# Editing a minibinder against a Sphingobacteriia phosphohistidine phosphatase

Our target was a phosphohistidine phosphatase from Sphingobacteriia.

Target sequence: MPKQLLIIRHAKAEEADFKKPDFKRALSHRGEKNAQEMAKRLKTKKLHPQILYSSPALRAISTTRYFAHELGIAQSDIIQDPEIYDALTDTLLNCINRMDDQADFVALFGHNPSITDLVNKFCGAEIYNIPTCGIALIQFPFDSWKMLSAGTGELILYDYPKNEH

Starting binder: MSELERLERLLRRARRFYREAARAARKYARYYRRRMKRAKENGASPEELALLEKKFEFFVRFFRRRFQKMQKRIERLEREVREARRNQ

Modelled complex:
Amino acid sequence: MPKQLLIIRHAKAEEADFKKPDFKRALSHRGEKNAQEMAKRLKTKKLHPQILYSSPALRAISTTRYFAHELGIAQSDIIQDPEIYDALTDTLLNCINRMDDQADFVALFGHNPSITDLVNKFCGAEIYNIPTCGIALIQFPFDSWKMLSAGTGELILYDYPKNEH
Amino acid sequence: MSELERLERLLRRARRFYREAARAARKYARYYRRRMKRAKENGASPEELALLEKKFEFFVRFFRRRFQKMQKRIERLEREVREARRNQ
Repeated sequence: MPKQLLIIRHAKAEEADFKKPDFKRALSHRGEKNAQEMAKRLKTKKLHPQILYSSPALRAISTTRYFAHELGIAQSDIIQDPEIYDALTDTLLNCINRMDDQADFVALFGHNPSITDLVNKFCGAEIYNIPTCGIALIQFPFDSWKMLSAGTGELILYDYPKNEH
Repeated sequence: MSELERLERLLRRARRFYREAARAARKYARYYRRRMKRAKENGASPEELALLEKKFEFFVRFFRRRFQKMQKRIERLEREVREARRNQ
């Protein structure tokens, strides 16, 4: 099956606080609501990733868990990858190129600016900045993750919490 | 930034992406052709060869559709740039 990649920015976190490590910043109340809403939108569209790759940062893995719950995805199908945290674009691409080819539809929960840059490089999109809990679904013509590269993707869906006006 | 400068920037980016996609399409077209040739040489079953052909056909249709869309976008931007230049 041709590969589909769903790139998701973590939902809104609490404001930065020098007393807490960035890695442990939790989702805000609004962020929790947005994660639930956006996961429901995927469910309504019958978009069910087989595996969820996530940055282990609390805000990212918390977002991932809301999506897994709504979409009925088992905890064992959530993979935390430390390399996604603070990743440069090329690091994210390497993470994607190493994914297991037995899965044909995968989500990656990550951080800006690299996820925005990656979506633009894959698809030729003109996205300035993916909003928190924004989702980008990209279709590729390949059946192997190692073949995904700049210029080879098509943006099928781009959505975010306030995409109604 | 002026509307003309914005449109010129968008046009340059669209053309750059088109070239990048074309390079990728040529690279992977060569890859698929070699893969099919080796499969035939190695005695691949009719089912294996049919599967490889199906993958190649999907790849060709995917990029054909993408290039058509990119070309239409480039043509639209070229028209908008020309119009913006006339209005200066």

Every structure and binding effect I describe was computed, not measured.

## Step 1: R16E/F17N/K55A

The R16E/F17N/K55A variant probably bound less strongly than the starting design, our first incumbent. On the binder's first helix, Phe17 had covered target Phe122, Cys123, Gly124 and Gly151; asparagine reached only Gly124. On its second helix, Ala55 gave up the lysine's salt bridge to target Asp143. Position 16 made no lasting contact either way, so I suspect the other replacements.

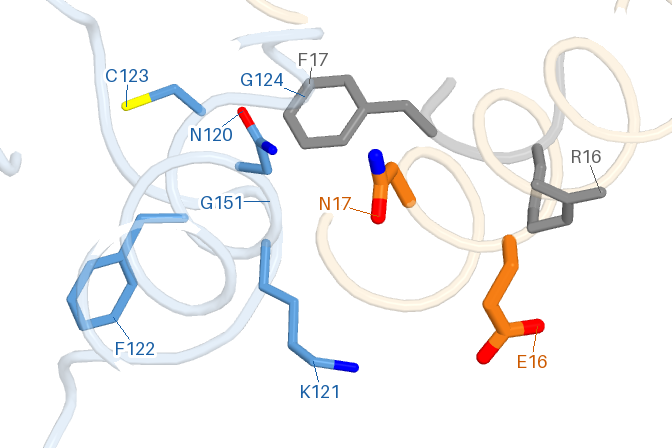
F17N and R16E near target Phe122, Cys123, Gly124 and Gly151, with old side chains gray, new ones orange and target residues blue. These views use one predicted model apiece and draw its polar contacts as dashes; the text goes by what most predictions agree on, which may be fewer bonds.

## Step 2: F63Y

For binding the target, F63Y presumably made the binder far inferior to the incumbent. Phe63, on the second helix, had rested against target Thr152, whereas tyrosine lay against Pro141. Binder Tyr28 also lost its hydrogen bond to the backbone of target Met147, although binder Arg35 gained a salt bridge to target Asp143. Perhaps this spot could not accommodate a polar hydroxyl.

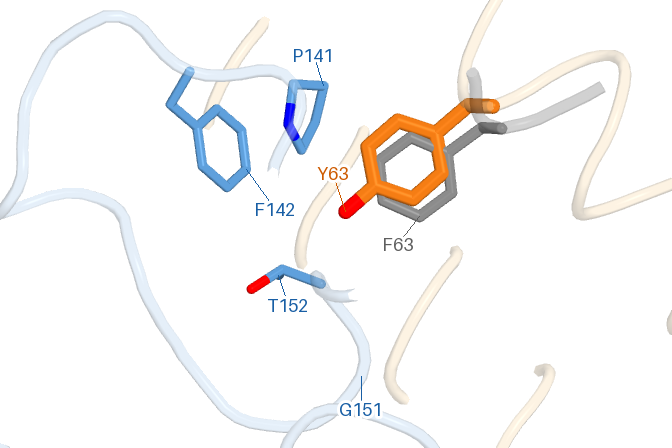
F63Y beside target Pro141 and Thr152.

## Step 3: E20S/R66Q/N87A

Predicted affinity following E20S/R66Q/N87A fell sharply relative to the incumbent. No reliable complex emerged, so we have only the old contacts. Binder Glu20 had touched target Ala150, and binder Arg66 had hydrogen-bonded to the backbone of target Cys123 while lying against Glu154. Shortening either could have mattered; binder Asn87 had no regular partner.

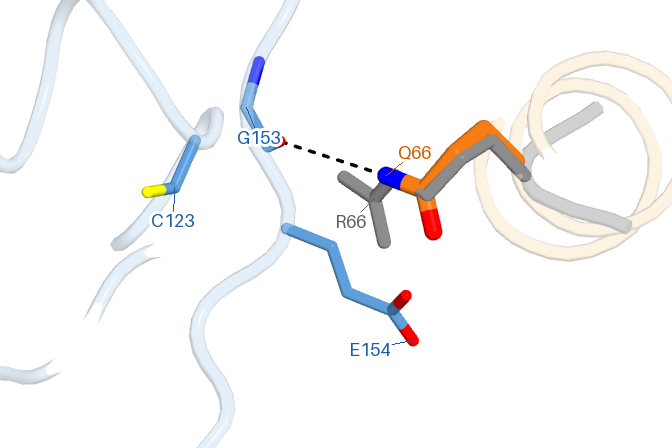
R66Q with target Cys123, Gly153 and Glu154.

## Step 4: A21K/F59M/R73Q

Once A21K/F59M/R73Q was introduced, the design became a much weaker binder in the prediction, with no dependable placement. Binder Ala21 had sat against target Gly151, where a lysine might not fit. Binder Phe59 had covered target Pro141 and Phe142, while binder Arg73 only grazed target Glu126. We cannot separate these effects.

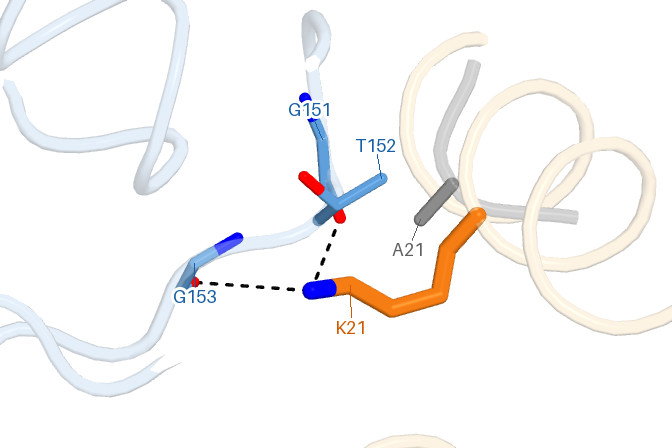
A21K facing target Gly151, Thr152 and Gly153.

## Step 5: K55F

Following K55F, modelled binding was enhanced, and this variant became the incumbent. The lysine had paired with target Asp143; the phenylalanine spread across target Pro2, Pro141, Phe142 and Asp143. Meanwhile, binder Arg35 took up a salt bridge to that aspartate, and binder Phe63 reached target Pro141. My reading is that the ring covered a largely nonpolar patch while Asp143 still found a positive partner.

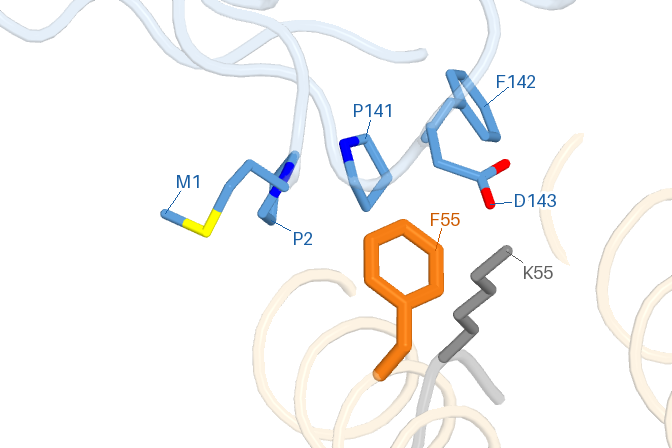
K55F among target Pro2, Pro141, Phe142 and Asp143.

## Step 6: F17H/R65Y/R66K

Now, when it came to F17H/R65Y/R66K, predicted binding got much worse, and the binder's position was left uncertain. Histidine put a more polar ring at binder position 17, and tyrosine removed the charge that had paired binder Arg65 with target Glu154 at the start. Lysine at binder position 66 kept the charge but lacked arginine's broad hydrogen-bonding head. Any could have contributed.

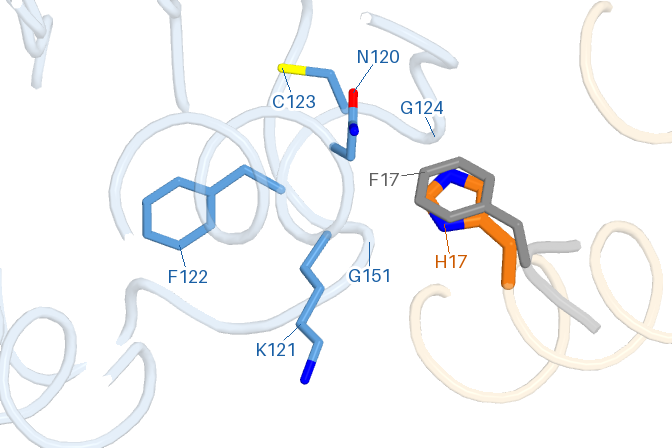
F17H near target Phe122, Cys123, Gly124 and Gly151.

## Step 7: E20Q/R35I/F63L

The E20Q/R35I/F63L variant probably bound far less strongly, and no convincing arrangement was found. Isoleucine could not reproduce binder Arg35's salt bridge to target Asp143. The other replacements altered binder side chains that had touched target Ala150, Pro141 and Thr152, so the lost charge was only one possible cause.

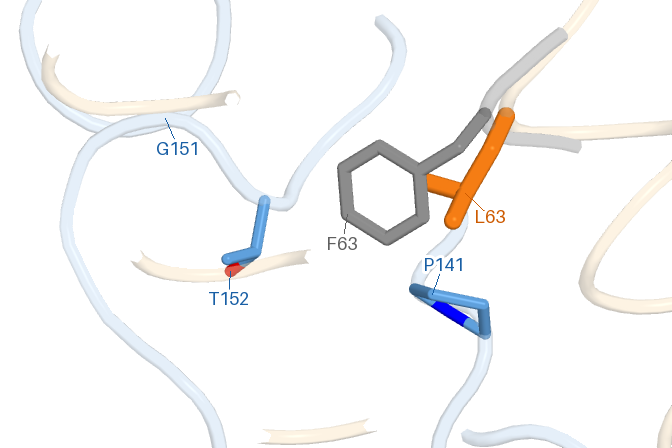
F63L laid onto the earlier design's pose, beside target Pro141 and Thr152.

## Step 8: R66V

R66V presumably left the binder far inferior to the incumbent, with no trustworthy fit to the target. Here, notice, we had position 66 changed alone. A short, nonpolar valine could not donate arginine's side-chain hydrogen bond to the backbone of target Cys123, and would hardly reach Glu154. I infer that this arginine anchored the second helix.

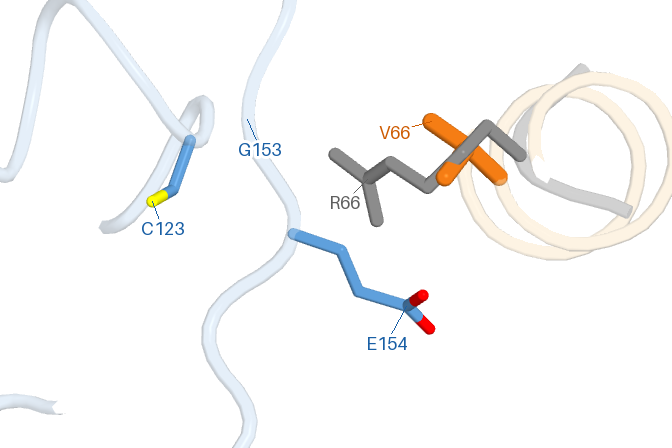
R66V laid onto the earlier design's pose, near target Cys123, Gly153 and Glu154.

## Step 9: F17I/F63M/Q71R

Computed affinity following F17I/F63M/Q71R increased over the incumbent's, so these replacements were carried forward alongside K55F. Binder Ile17 touched target Ala150 instead of the phenylalanine's patch around Cys123. Binder Met63 kept the contacts with target Pro141 and Thr152, and position 71 still had no stable partner.

Around them, binder Arg13 switched from target Glu126 to Asp117, and binder Leu10 left Glu126. Binder Lys27 reached target Met147, and binder Arg66 added a hydrogen bond to the backbone of target Gly151. The helices may have settled more snugly, but no single replacement can take the credit.

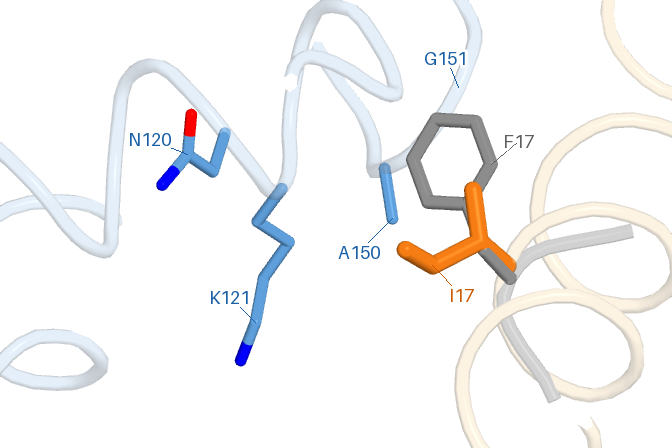
F17I near target Ala150 and Gly151, with the old binder laid onto the new pose.

## Step 10: E41A

Once E41A was introduced, the design was predicted to be neither a tighter nor a weaker binder, and the incumbent stayed. Neither glutamate nor alanine at this first-helix position engaged the target, which likely explains the indifference.

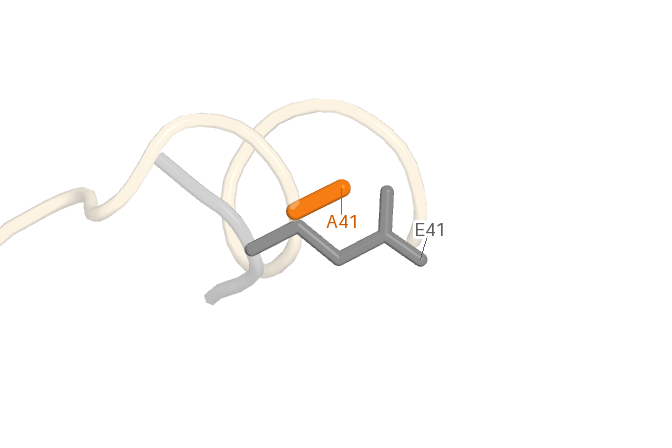
E41A, with no target residue close enough to be drawn.

## Step 11: N42R/F55A/M63F

Following N42R/F55A/M63F, predicted binding was greatly reduced. Alanine at binder position 55 abandoned target Pro2, Phe142 and Asp143, and binder Arg66 lost its salt bridge to target Glu154, which binder Arg65 took up. Binder Phe63 still lay against target Pro141 and Thr152, adding Phe142, while position 42 remained uninvolved. Given step 5, losing the ring at 55 is my leading suspect.

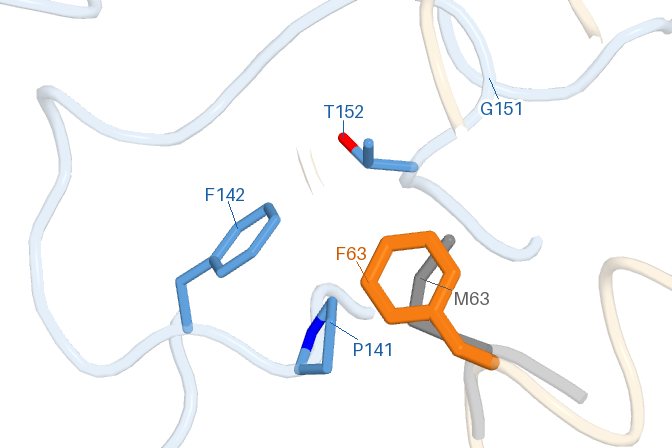
M63F beside target Pro141, Phe142 and Thr152.

## Step 12: A24E/Y31H/R66Q

As for A24E/Y31H/R66Q, modelled binding got worse, and the binder docked differently. Binder Glu24, replacing an alanine that skimmed target Phe142 and Met147, paired with target Arg9. Binder position 31 left target Met147 for Ala16 and Arg25. Binder Gln66 hydrogen-bonded to the backbone of target Ile127 and Tyr128, rather than Cys123, Gly151 and Gly153. These new contacts apparently did not repay the loss of the old ones.

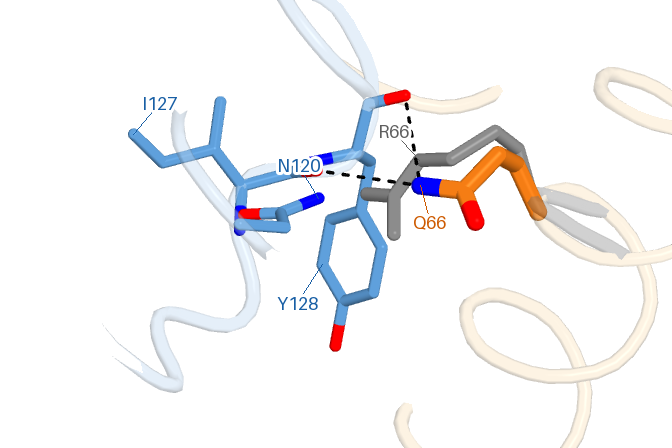
R66Q near target Ile127 and Tyr128, with the old binder laid onto the new pose.

## Step 13: A24V

The A24V variant probably bound about as strongly as the incumbent, and was not kept. Where alanine had only brushed the surface, valine leaned on target Phe142 and Ser149. There seemed to be room for a slightly larger nonpolar group, but little reward for it.

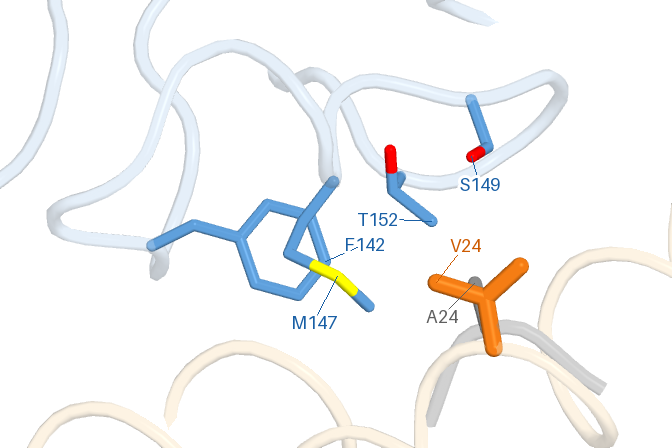
A24V facing target Phe142, Met147, Ser149 and Thr152.

## Step 14: I17P/F59L/R73K

In terms of binding, I17P/F59L/R73K presumably made the design far inferior to the incumbent. Binder Pro17 and Leu59 kept their predecessors' partners, and binder Lys73 still paired with target Glu126, though without the arginine's packing. Elsewhere, the salt bridges from binder Arg13 to target Asp117 and binder Arg66 to target Glu154 disappeared. Proline lacks the backbone hydrogen a helix needs, so it may have distorted the first helix.

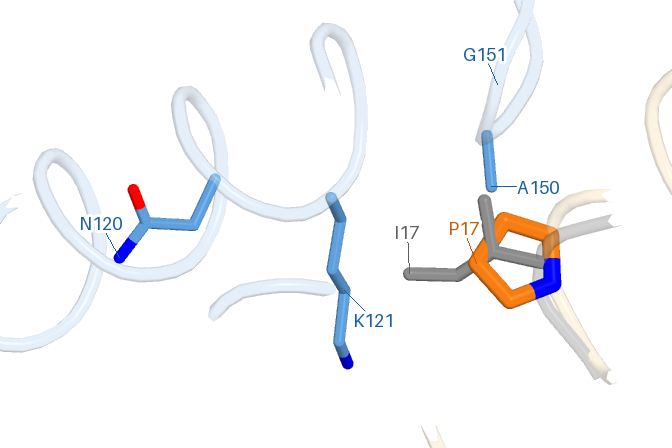
I17P near target Ala150 and Gly151.

## Step 15: M63N

Expected affinity following M63N dropped steeply against the incumbent, and no credible complex was obtained. Methionine had laid a nonpolar chain against target Pro141 and Thr152; asparagine offered a short, polar amide. Together with the tyrosine in step 2, this suggested that the site disfavored polar groups.

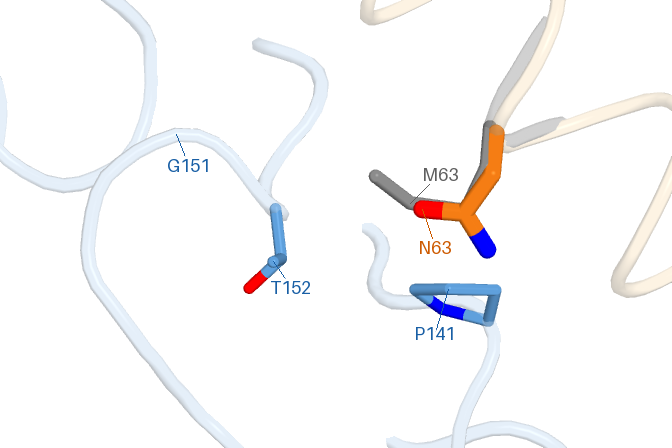
M63N laid onto the earlier design's pose, beside target Pro141 and Thr152.

## Step 16: R13L

With R13L introduced, the design became neither a tighter nor a weaker binder by prediction, so the incumbent stood. Leucine lost the arginine's salt bridge to target Asp117 and found nothing else. Perhaps that pair was exposed to water, where salt bridges often contribute little.

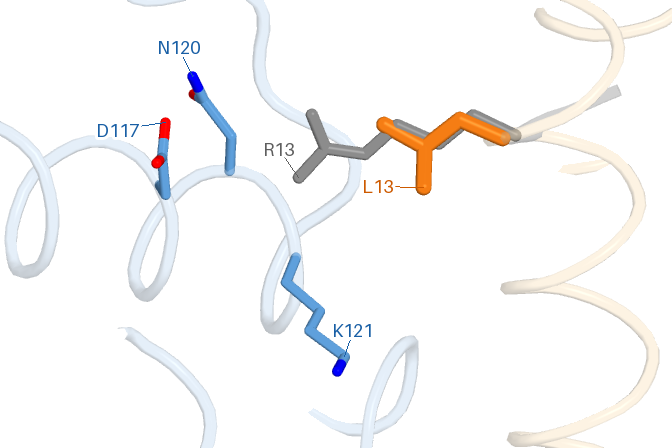
R13L near target Asp117, Asn120 and Lys121.

## Step 17: F55Y

Following F55Y, computed binding was essentially unaltered, and we stayed with phenylalanine. Tyrosine kept target Pro2 but exchanged Phe142 and Asp143 for Met1. Either ring seemed to serve here, so a hydroxyl that appeared costly at binder position 63 was tolerated at 55.

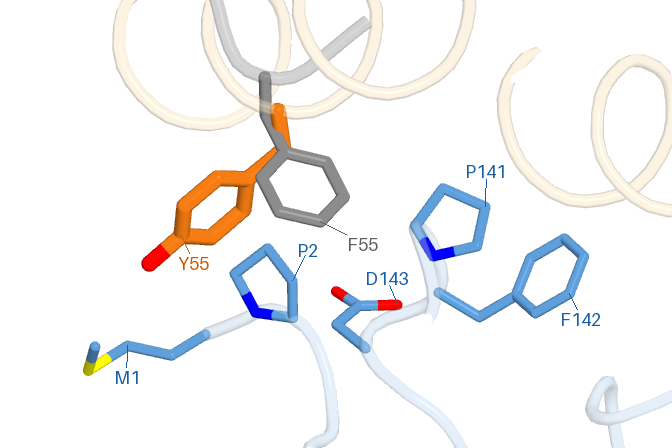
F55Y among target Met1, Pro2, Phe142 and Asp143.

## Step 18: I17V/A24H/R73F

Now, with I17V/A24H/R73F, predicted binding got much worse. Binder Val17 still touched target Ala150, and binder His24 met target Ser149. Binder Phe73 lay against target Glu126 without the arginine's salt bridge, and binder Lys27 slipped off target Met147. The lost charge or crowding by histidine may have been responsible, but neither was tested alone.

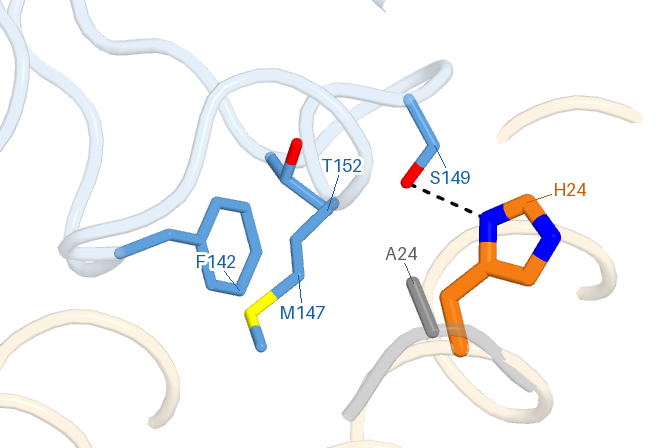
A24H facing target Phe142, Met147, Ser149 and Thr152.

## What this target wanted from a binder

The best design was the incumbent from step 9, carrying F17I/K55F/F63M/Q71R. It was predicted to bind far better than the start, with a confidently modelled interface.

Final binder: MSELERLERLLRRARRIYREAARAARKYARYYRRRMKRAKENGASPEELALLEKFFEFFVRFMRRRFQKMRKRIERLEREVREARRNQ

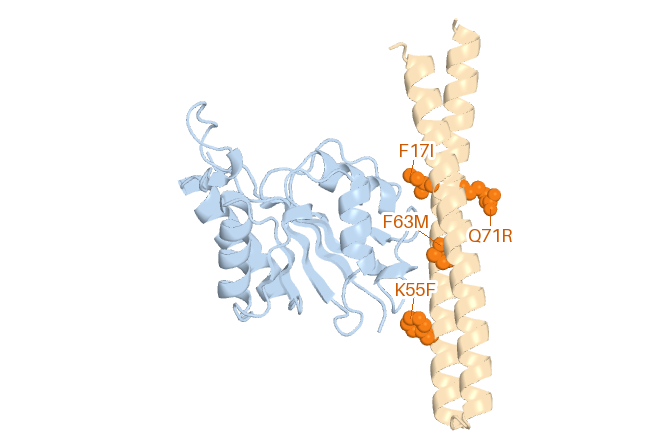
The final complex, with the target pale blue, the binder pale orange and side chains that differ from the start as orange spheres.

So, what did the predictions favor? First, nonpolar coverage around target Pro2, Pro141 and Phe142, supplied by binder Phe58, Phe59 and Phe62, an aromatic ring at 55, and methionine or phenylalanine at 63. Second, binder Arg66, hydrogen-bonding to the backbone of target Cys123, Gly151 and Gly153 while pairing with Glu154.

The favored design also placed binder Tyr28 and Tyr31 against target Met147, and binder Ile17 and Ala21 against target Ala150 and Gly151. Positive binder residues met the target's acids: Arg35 at Asp143, Lys69 at Glu154, and Arg73 and Arg76 at Glu126. None of these was tested alone, whereas binder Arg13 and Glu41 individually appeared dispensable, and position 24 accepted alanine or valine.

The predictions argued most directly against polar groups at binder position 63 and against giving up Arg66. Less certainly, since other replacements accompanied them, they disfavored alanine at 55, proline at 17, and large polar side chains at 21 or 24.